Nanobody binding to the strand face of an Enterococcus LytTR-type domain

A site made mostly of exposed beta strands poses a mixed chemical problem. Nonpolar side chains lie next to hydroxyl groups, charges and open backbone, so a binder has to cover the greasy patches without stranding the polar groups between them. The target here is an HTH LytTR-type domain-containing protein from Enterococcus, and the binder is a nanobody (VHH).

Target sequence: MDKGVKIQLEIGREWVQPEVQIRAAEEQIGARIARCFDTYQEEQLVIKVKDASVFVTKADIVYIEIFNKIVTLYTENEVYSFRRSLAALKEELPSGQFLQVSKSALVNTKAIQKLEVAFSGNLYAYLKNGQKITVSRRFVEQLKQHLGMNERRRFL

Starting nanobody: EVQLVESGGGVVQPGGSLRLSCAASGFTISNQINYWYRQAAGIERELIASITDGGDTNYVDSVKGRFTISRDNSENTMYLQMNSLRAEDTGLYYCASIVSIDPRFPPRGRLYWGQGTLVTVSS

All structures and outcomes here are computed by a structure prediction model, not measured in an assay. Residues are numbered sequentially along each chain, not by an antibody scheme.

In the starting model, the nanobody's CDR3 loop runs along a target strand, with Pro107 and Gly109 making backbone hydrogen bonds to target Ser81 and Val79. CDR2 and nearby framework residues gather around target Phe67 and Ile70. Each mutant is made from the best design so far and compared with it.

With glutamine in place of Arg108 in CDR3, the nanobody's predicted affinity for the target decreases sharply. The arginine lies against target Glu78 and Tyr80 and forms a salt bridge with the glutamate, whereas the mutant cannot be placed reliably on the target. Glutamine is shorter and neutral, so the missing charge pair is a likely cause. Arg108 stays.

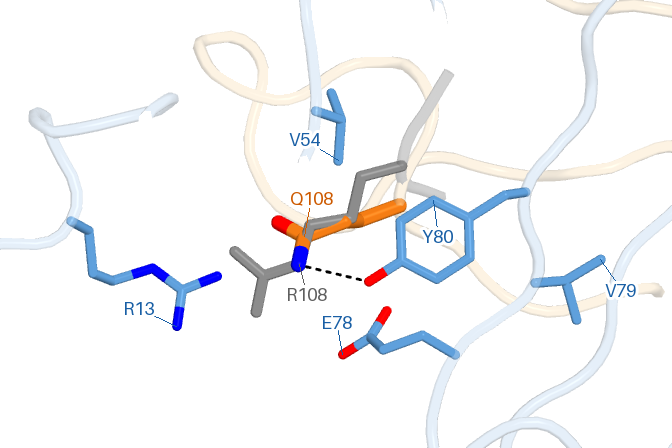
Glutamine (orange) in place of Arg108 (gray), with target residues including Glu78, Val79 and Tyr80 in blue. Dashes in these pictures mark polar contacts in a single prediction; only those that persist from model to model count as bonds in the text.

If methionine is put in place of Phe105 in CDR3, the nanobody is expected to bind about equally well. Both side chains rest on target Val54, which suggests that a flexible nonpolar chain can do the ring's job there. With no clear gain, the change is not carried forward.

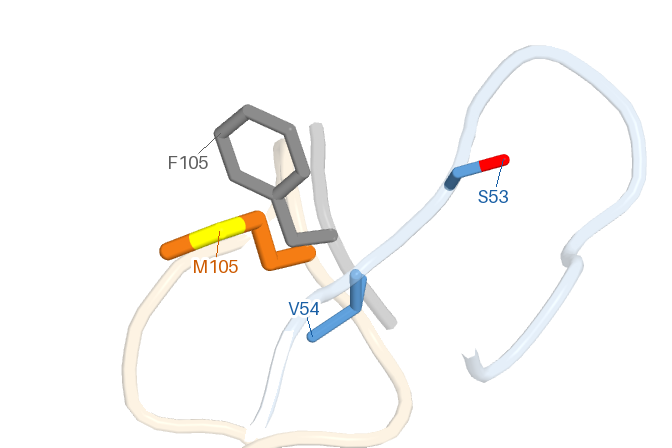
Methionine in place of Phe105, beside target Ser53 and Val54.

With glutamine in place of the same Phe105, modelled binding deteriorates. No dependable arrangement of the complex emerges to show what becomes of the contact with target Val54. Glutamine is close to methionine in size but ends in a polar amide, so this spot appears to prefer a nonpolar partner. Phe105 is retained.

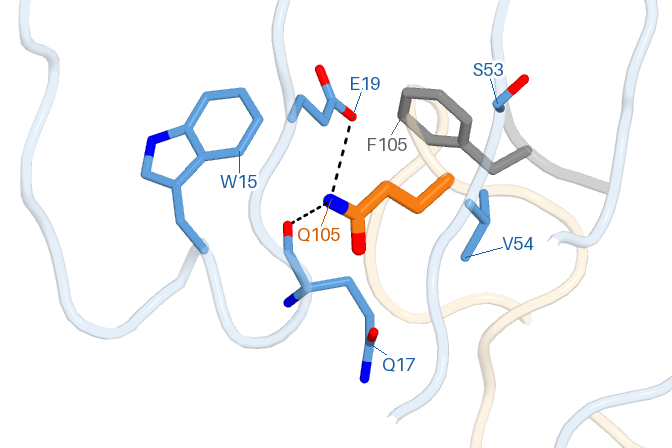
Glutamine in place of Phe105, with target Trp15, Gln17, Ser53 and Val54.

The mutant with valine in place of Ile33 in CDR1 and leucine in place of Phe105 has lower predicted affinity. Ile33 only grazes target Ile70 and Ser81, while Phe105 meets target Val54; the mutant's contacts are uncertain. Both changes keep nonpolar character but reduce size, so reach or shape may matter, though neither change is isolated. Both are dropped.

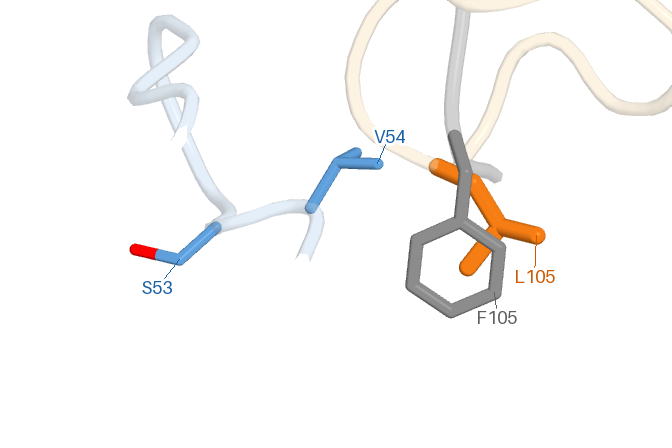
Leucine in place of Phe105, overlaid on the earlier pose near target Ser53 and Val54.

If glutamine goes in place of Tyr35 in CDR1 and asparagine in place of Leu111 in CDR3, the nanobody is predicted to bind far worse. Tyr35 hydrogen-bonds to target Thr72, and Leu111 brushes target Tyr74 and Val79. The model finds no convincing fit for the mutant. Glutamine may fall short of the threonine, or asparagine may suit its nonpolar neighbours poorly. The starting design stands.

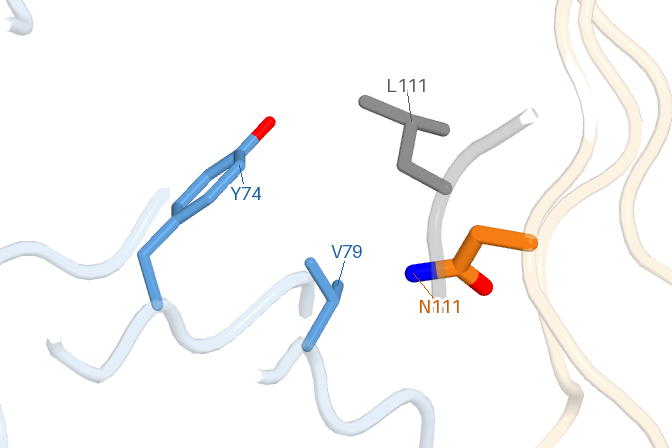
Asparagine in place of Leu111, overlaid on the earlier pose near target Tyr74 and Val79.

Computed binding deteriorates with valine in place of Asn58 in CDR2 and tyrosine in place of Arg110 in CDR3. Asn58 sits against target Phe67 and Asn68, while Arg110 hardly reaches target Val79. The mutant has no trustworthy placement, and the old contacts do not reveal which change is responsible. Neither is kept.

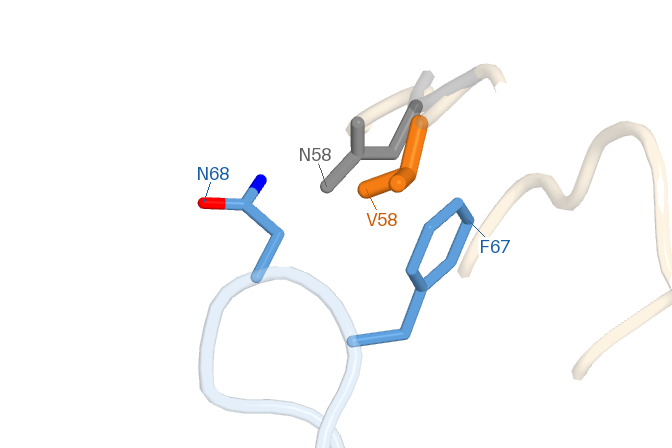
Valine in place of Asn58, overlaid on the earlier pose near target Phe67 and Asn68.

With arginine in place of Ser50 in CDR2, predicted affinity increases greatly. The serine touches target Phe67, whereas the arginine lies along target Ile70 and hydrogen-bonds to target Ser81. Its long chain and polar tip plausibly suit a nonpolar patch with a hydroxyl just beyond.

The nanobody also shifts. Its Ile33 now meets target Ser81, its Tyr37 hydrogen-bonds to target Glu65, and its Glu46 settles on target Phe67. In exchange, its Thr52 leaves target Ile70, and its Asn58 leaves target Phe67 and Asn68. The gain may owe something to this whole rearrangement. The Arg50 mutant becomes the best design so far.

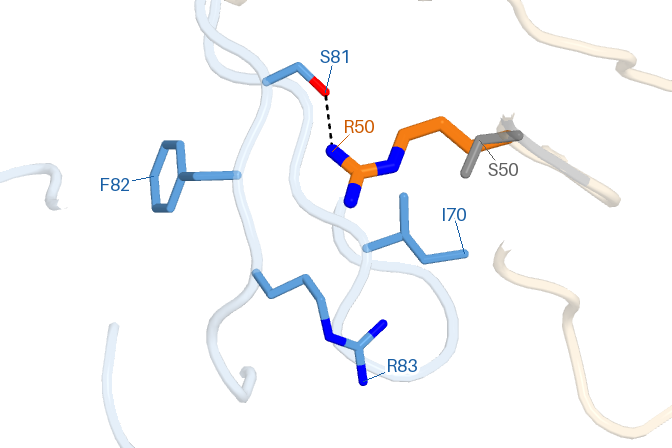
Arginine in place of Ser50, with the old binder overlaid on the new pose near target Ile70, Ser81 and Arg83.

If tryptophan is put in place of Phe105, the nanobody is expected to bind much worse. In the Arg50 design the phenyl ring nestles against target Val49 and Val54, but the mutant cannot be positioned with confidence. Tryptophan is also aromatic and largely nonpolar, so its extra bulk is the probable difficulty. The change is discarded.

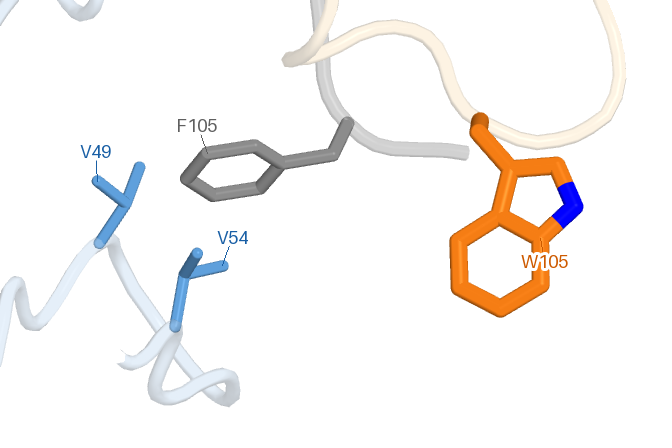
Tryptophan in place of Phe105, overlaid on the earlier pose near target Val49 and Val54.

With glutamate in place of Ile33 and lysine in place of Pro107, modelled binding deteriorates severely. Both original residues touch target Ser81, and the proline also bonds to its backbone and leans on target Val49. The mutant's geometry is unresolved. Burying either new charge without a partner could be costly, and the Arg50 design remains the best so far.

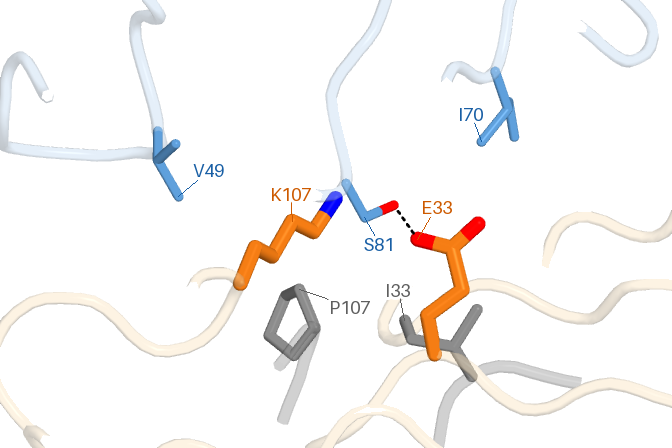
Lysine in place of Pro107 and glutamate in place of Ile33, with target Val49, Ile70 and Ser81.

The mutant with lysine in place of Arg50 and leucine in place of Phe105 shows a large decrease in predicted affinity. It gives no reliable complex to compare with the old contacts. Lysine keeps the charge but may not reproduce arginine's hydrogen bond to target Ser81, and leucine may cover target Val49 and Val54 less well than the ring. Either could account for the loss, and neither is adopted.

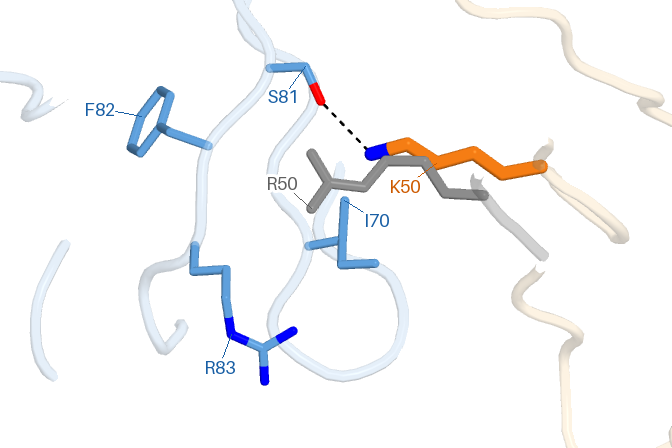
Lysine in place of Arg50, with target Ile70, Ser81, Phe82 and Arg83.

If threonine goes in place of Tyr35 and phenylalanine in place of Arg50, the nanobody is predicted to bind far worse. Tyr35 hydrogen-bonds to target Thr72 and Ser81, whereas threonine makes no lasting contact. Phe50 covers target Phe67 and Ile70 but cannot supply arginine's bond to Ser81. The nanobody moves, its Tyr37 losing target Glu65 while its Glu44 gains a salt bridge to target Lys132. The new contacts apparently do not repay the lost hydrogen bonds, and the mutant is set aside.

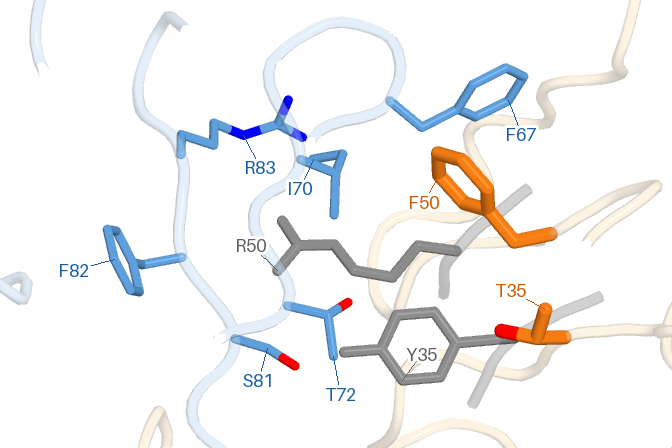
Phenylalanine in place of Arg50 and threonine in place of Tyr35, with target Phe67, Ile70, Thr72 and Ser81.

Computed binding deteriorates sharply with glutamine in place of Ile98 and leucine in place of Pro107, both in CDR3. Ile98 presses on target Val79 and Ser81, next to the proline's backbone bond with Ser81. No firm placement is found for the mutant. An amide may be a poor neighbour for the valine, or leucine may crowd the strand pairing. Neither change is carried forward.

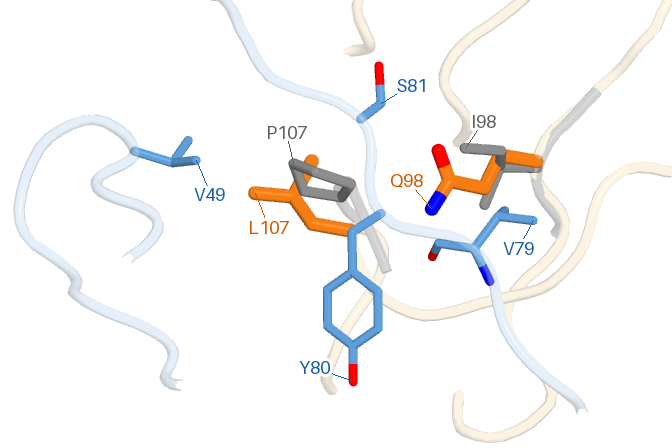
Leucine in place of Pro107 and glutamine in place of Ile98, overlaid on the earlier pose near target Val49, Val79 and Ser81.

With glycine in place of Asn58, predicted affinity decreases greatly. In the Arg50 design the asparagine rests on target Ile70, while glycine only skims target Phe67 and Asn68. The nanobody shifts, and its Arg50 picks up target Phe67, but its Tyr35 and Tyr37 lose their hydrogen bonds to target Ser81 and Glu65. The asparagine side chain therefore seems to help hold the overall orientation, and it stays.

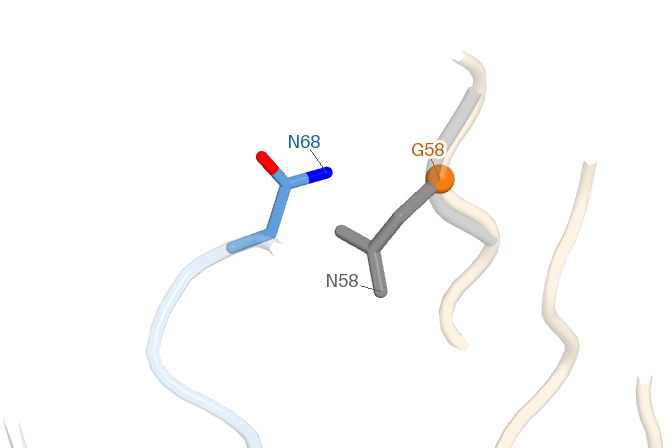
Glycine in place of Asn58, with the old binder overlaid on the new pose near target Asn68.

If glutamine is put in place of Arg50 and glycine in place of Pro107, the nanobody is expected to bind better. Gln50 gives up the contact with target Ile70 but still hydrogen-bonds to target Ser81. Gly107 loses proline's packing against target Val49 and Ser81 yet keeps the backbone bond. Elsewhere, the nanobody's Asn58 gains a hydrogen bond to target Arg83 and its Pro106 meets target Lys50, while its Ile33, Tyr35 and Tyr37 release target Ser81, Thr72 and Glu65, respectively.

A positive charge at position 50 thus appears dispensable, at least alongside Gly107, and glycine may let the loop settle more comfortably. The credit cannot be divided between the changes. Both are carried forward in the new best design so far.

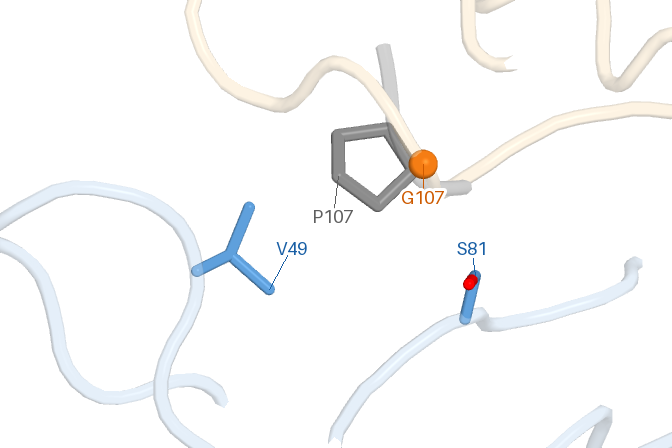
Glycine in place of Pro107, with target Val49 and Ser81.

With tyrosine in place of Gly107 and lysine in place of Leu111, modelled binding deteriorates severely. The tyrosine keeps the backbone bond to target Ser81 and adds contact with target Val49 and Val54. The lysine still touches target Tyr74 and now hydrogen-bonds to it, but loses leucine's contact with target Val79. The nanobody moves, parting its Tyr35 from target Ser81 and its Glu46 and Leu47 from target Phe67 and Ile70. The local gains seem to come at the expense of the wider fit, and both changes are dropped.

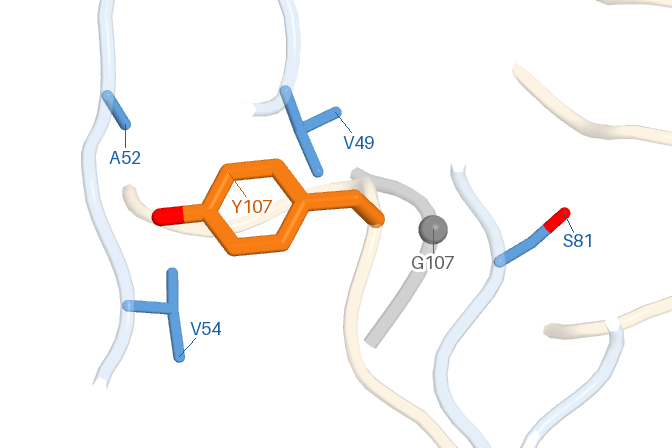
Tyrosine in place of Gly107, with target Val49, Ala52, Val54 and Ser81.

The mutant with leucine in place of Ile29 in CDR1 and arginine in place of Phe105 has much lower predicted affinity. Position 29 makes no consistent contact with either side chain. Phe105 lies on target Ala52 and Val54, whereas arginine finds no stable partner, and the shifted nanobody again loses the bond from its Tyr35 to target Ser81. A charge facing this nonpolar patch is the likelier cause, although an indirect effect of Leu29 is not excluded. The mutant is not kept.

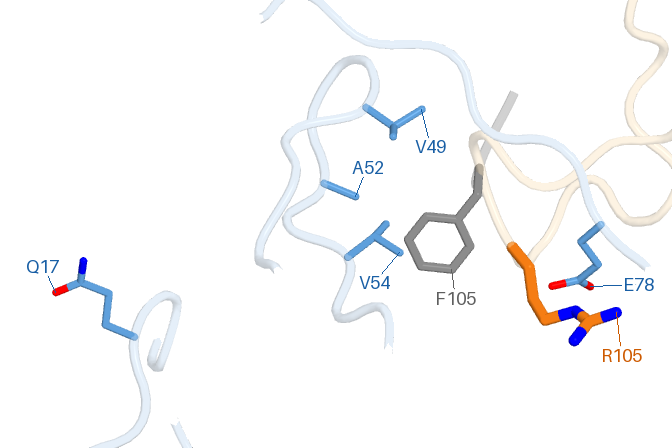
Arginine in place of Phe105, with target residues including Val49, Ala52 and Val54.

The best design overall carries glutamine in place of Ser50 and glycine in place of Pro107. It is predicted to bind far better than the starting nanobody, and its interface is modelled with moderate confidence.

Final nanobody: EVQLVESGGGVVQPGGSLRLSCAASGFTISNQINYWYRQAAGIERELIAQITDGGDTNYVDSVKGRFTISRDNSENTMYLQMNSLRAEDTGLYYCASIVSIDPRFPGRGRLYWGQGTLVTVSS

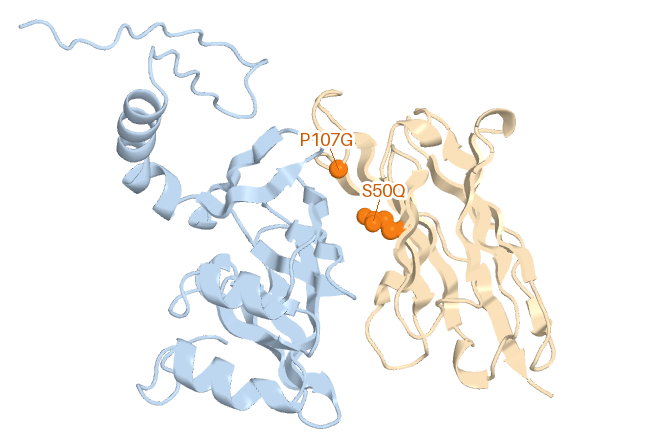
The whole final complex, with the target pale blue, the nanobody pale orange and side chains that differ from the start as orange spheres.

For this target, the predictions favor a CDR3 whose backbone pairs with target Val79 and Ser81, here through Gly109 and Gly107. Beside that pairing they favor arginine at binder position 108, matched to target Glu78 and Tyr80, and a medium-sized nonpolar side chain at 105 against target Val54. Phenylalanine serves there, as does methionine in the starting design. The binder's Ile98 and Leu111 provide nonpolar cover for target Val79, though neither is tested alone.

Outside CDR3, the predictions favor hydrogen bonds to target Ser81 from Tyr35 and from a long polar side chain at 50, either arginine or glutamine accompanied by Gly107. They also favor keeping the binder's Asn58 near target Ile70 and Arg83, with framework Glu46 and Leu47 against target Phe67.

The single changes argue against neutralizing Arg108, removing the side chain at 58, or making 105 polar or oversized. Less directly, the paired changes argue against large side chains at 107, polar ones at 98 and 111, and shorter ones at 35. An added local contact is not expected to help if the nanobody must give up its hydrogen bonds around target Ser81 to make it.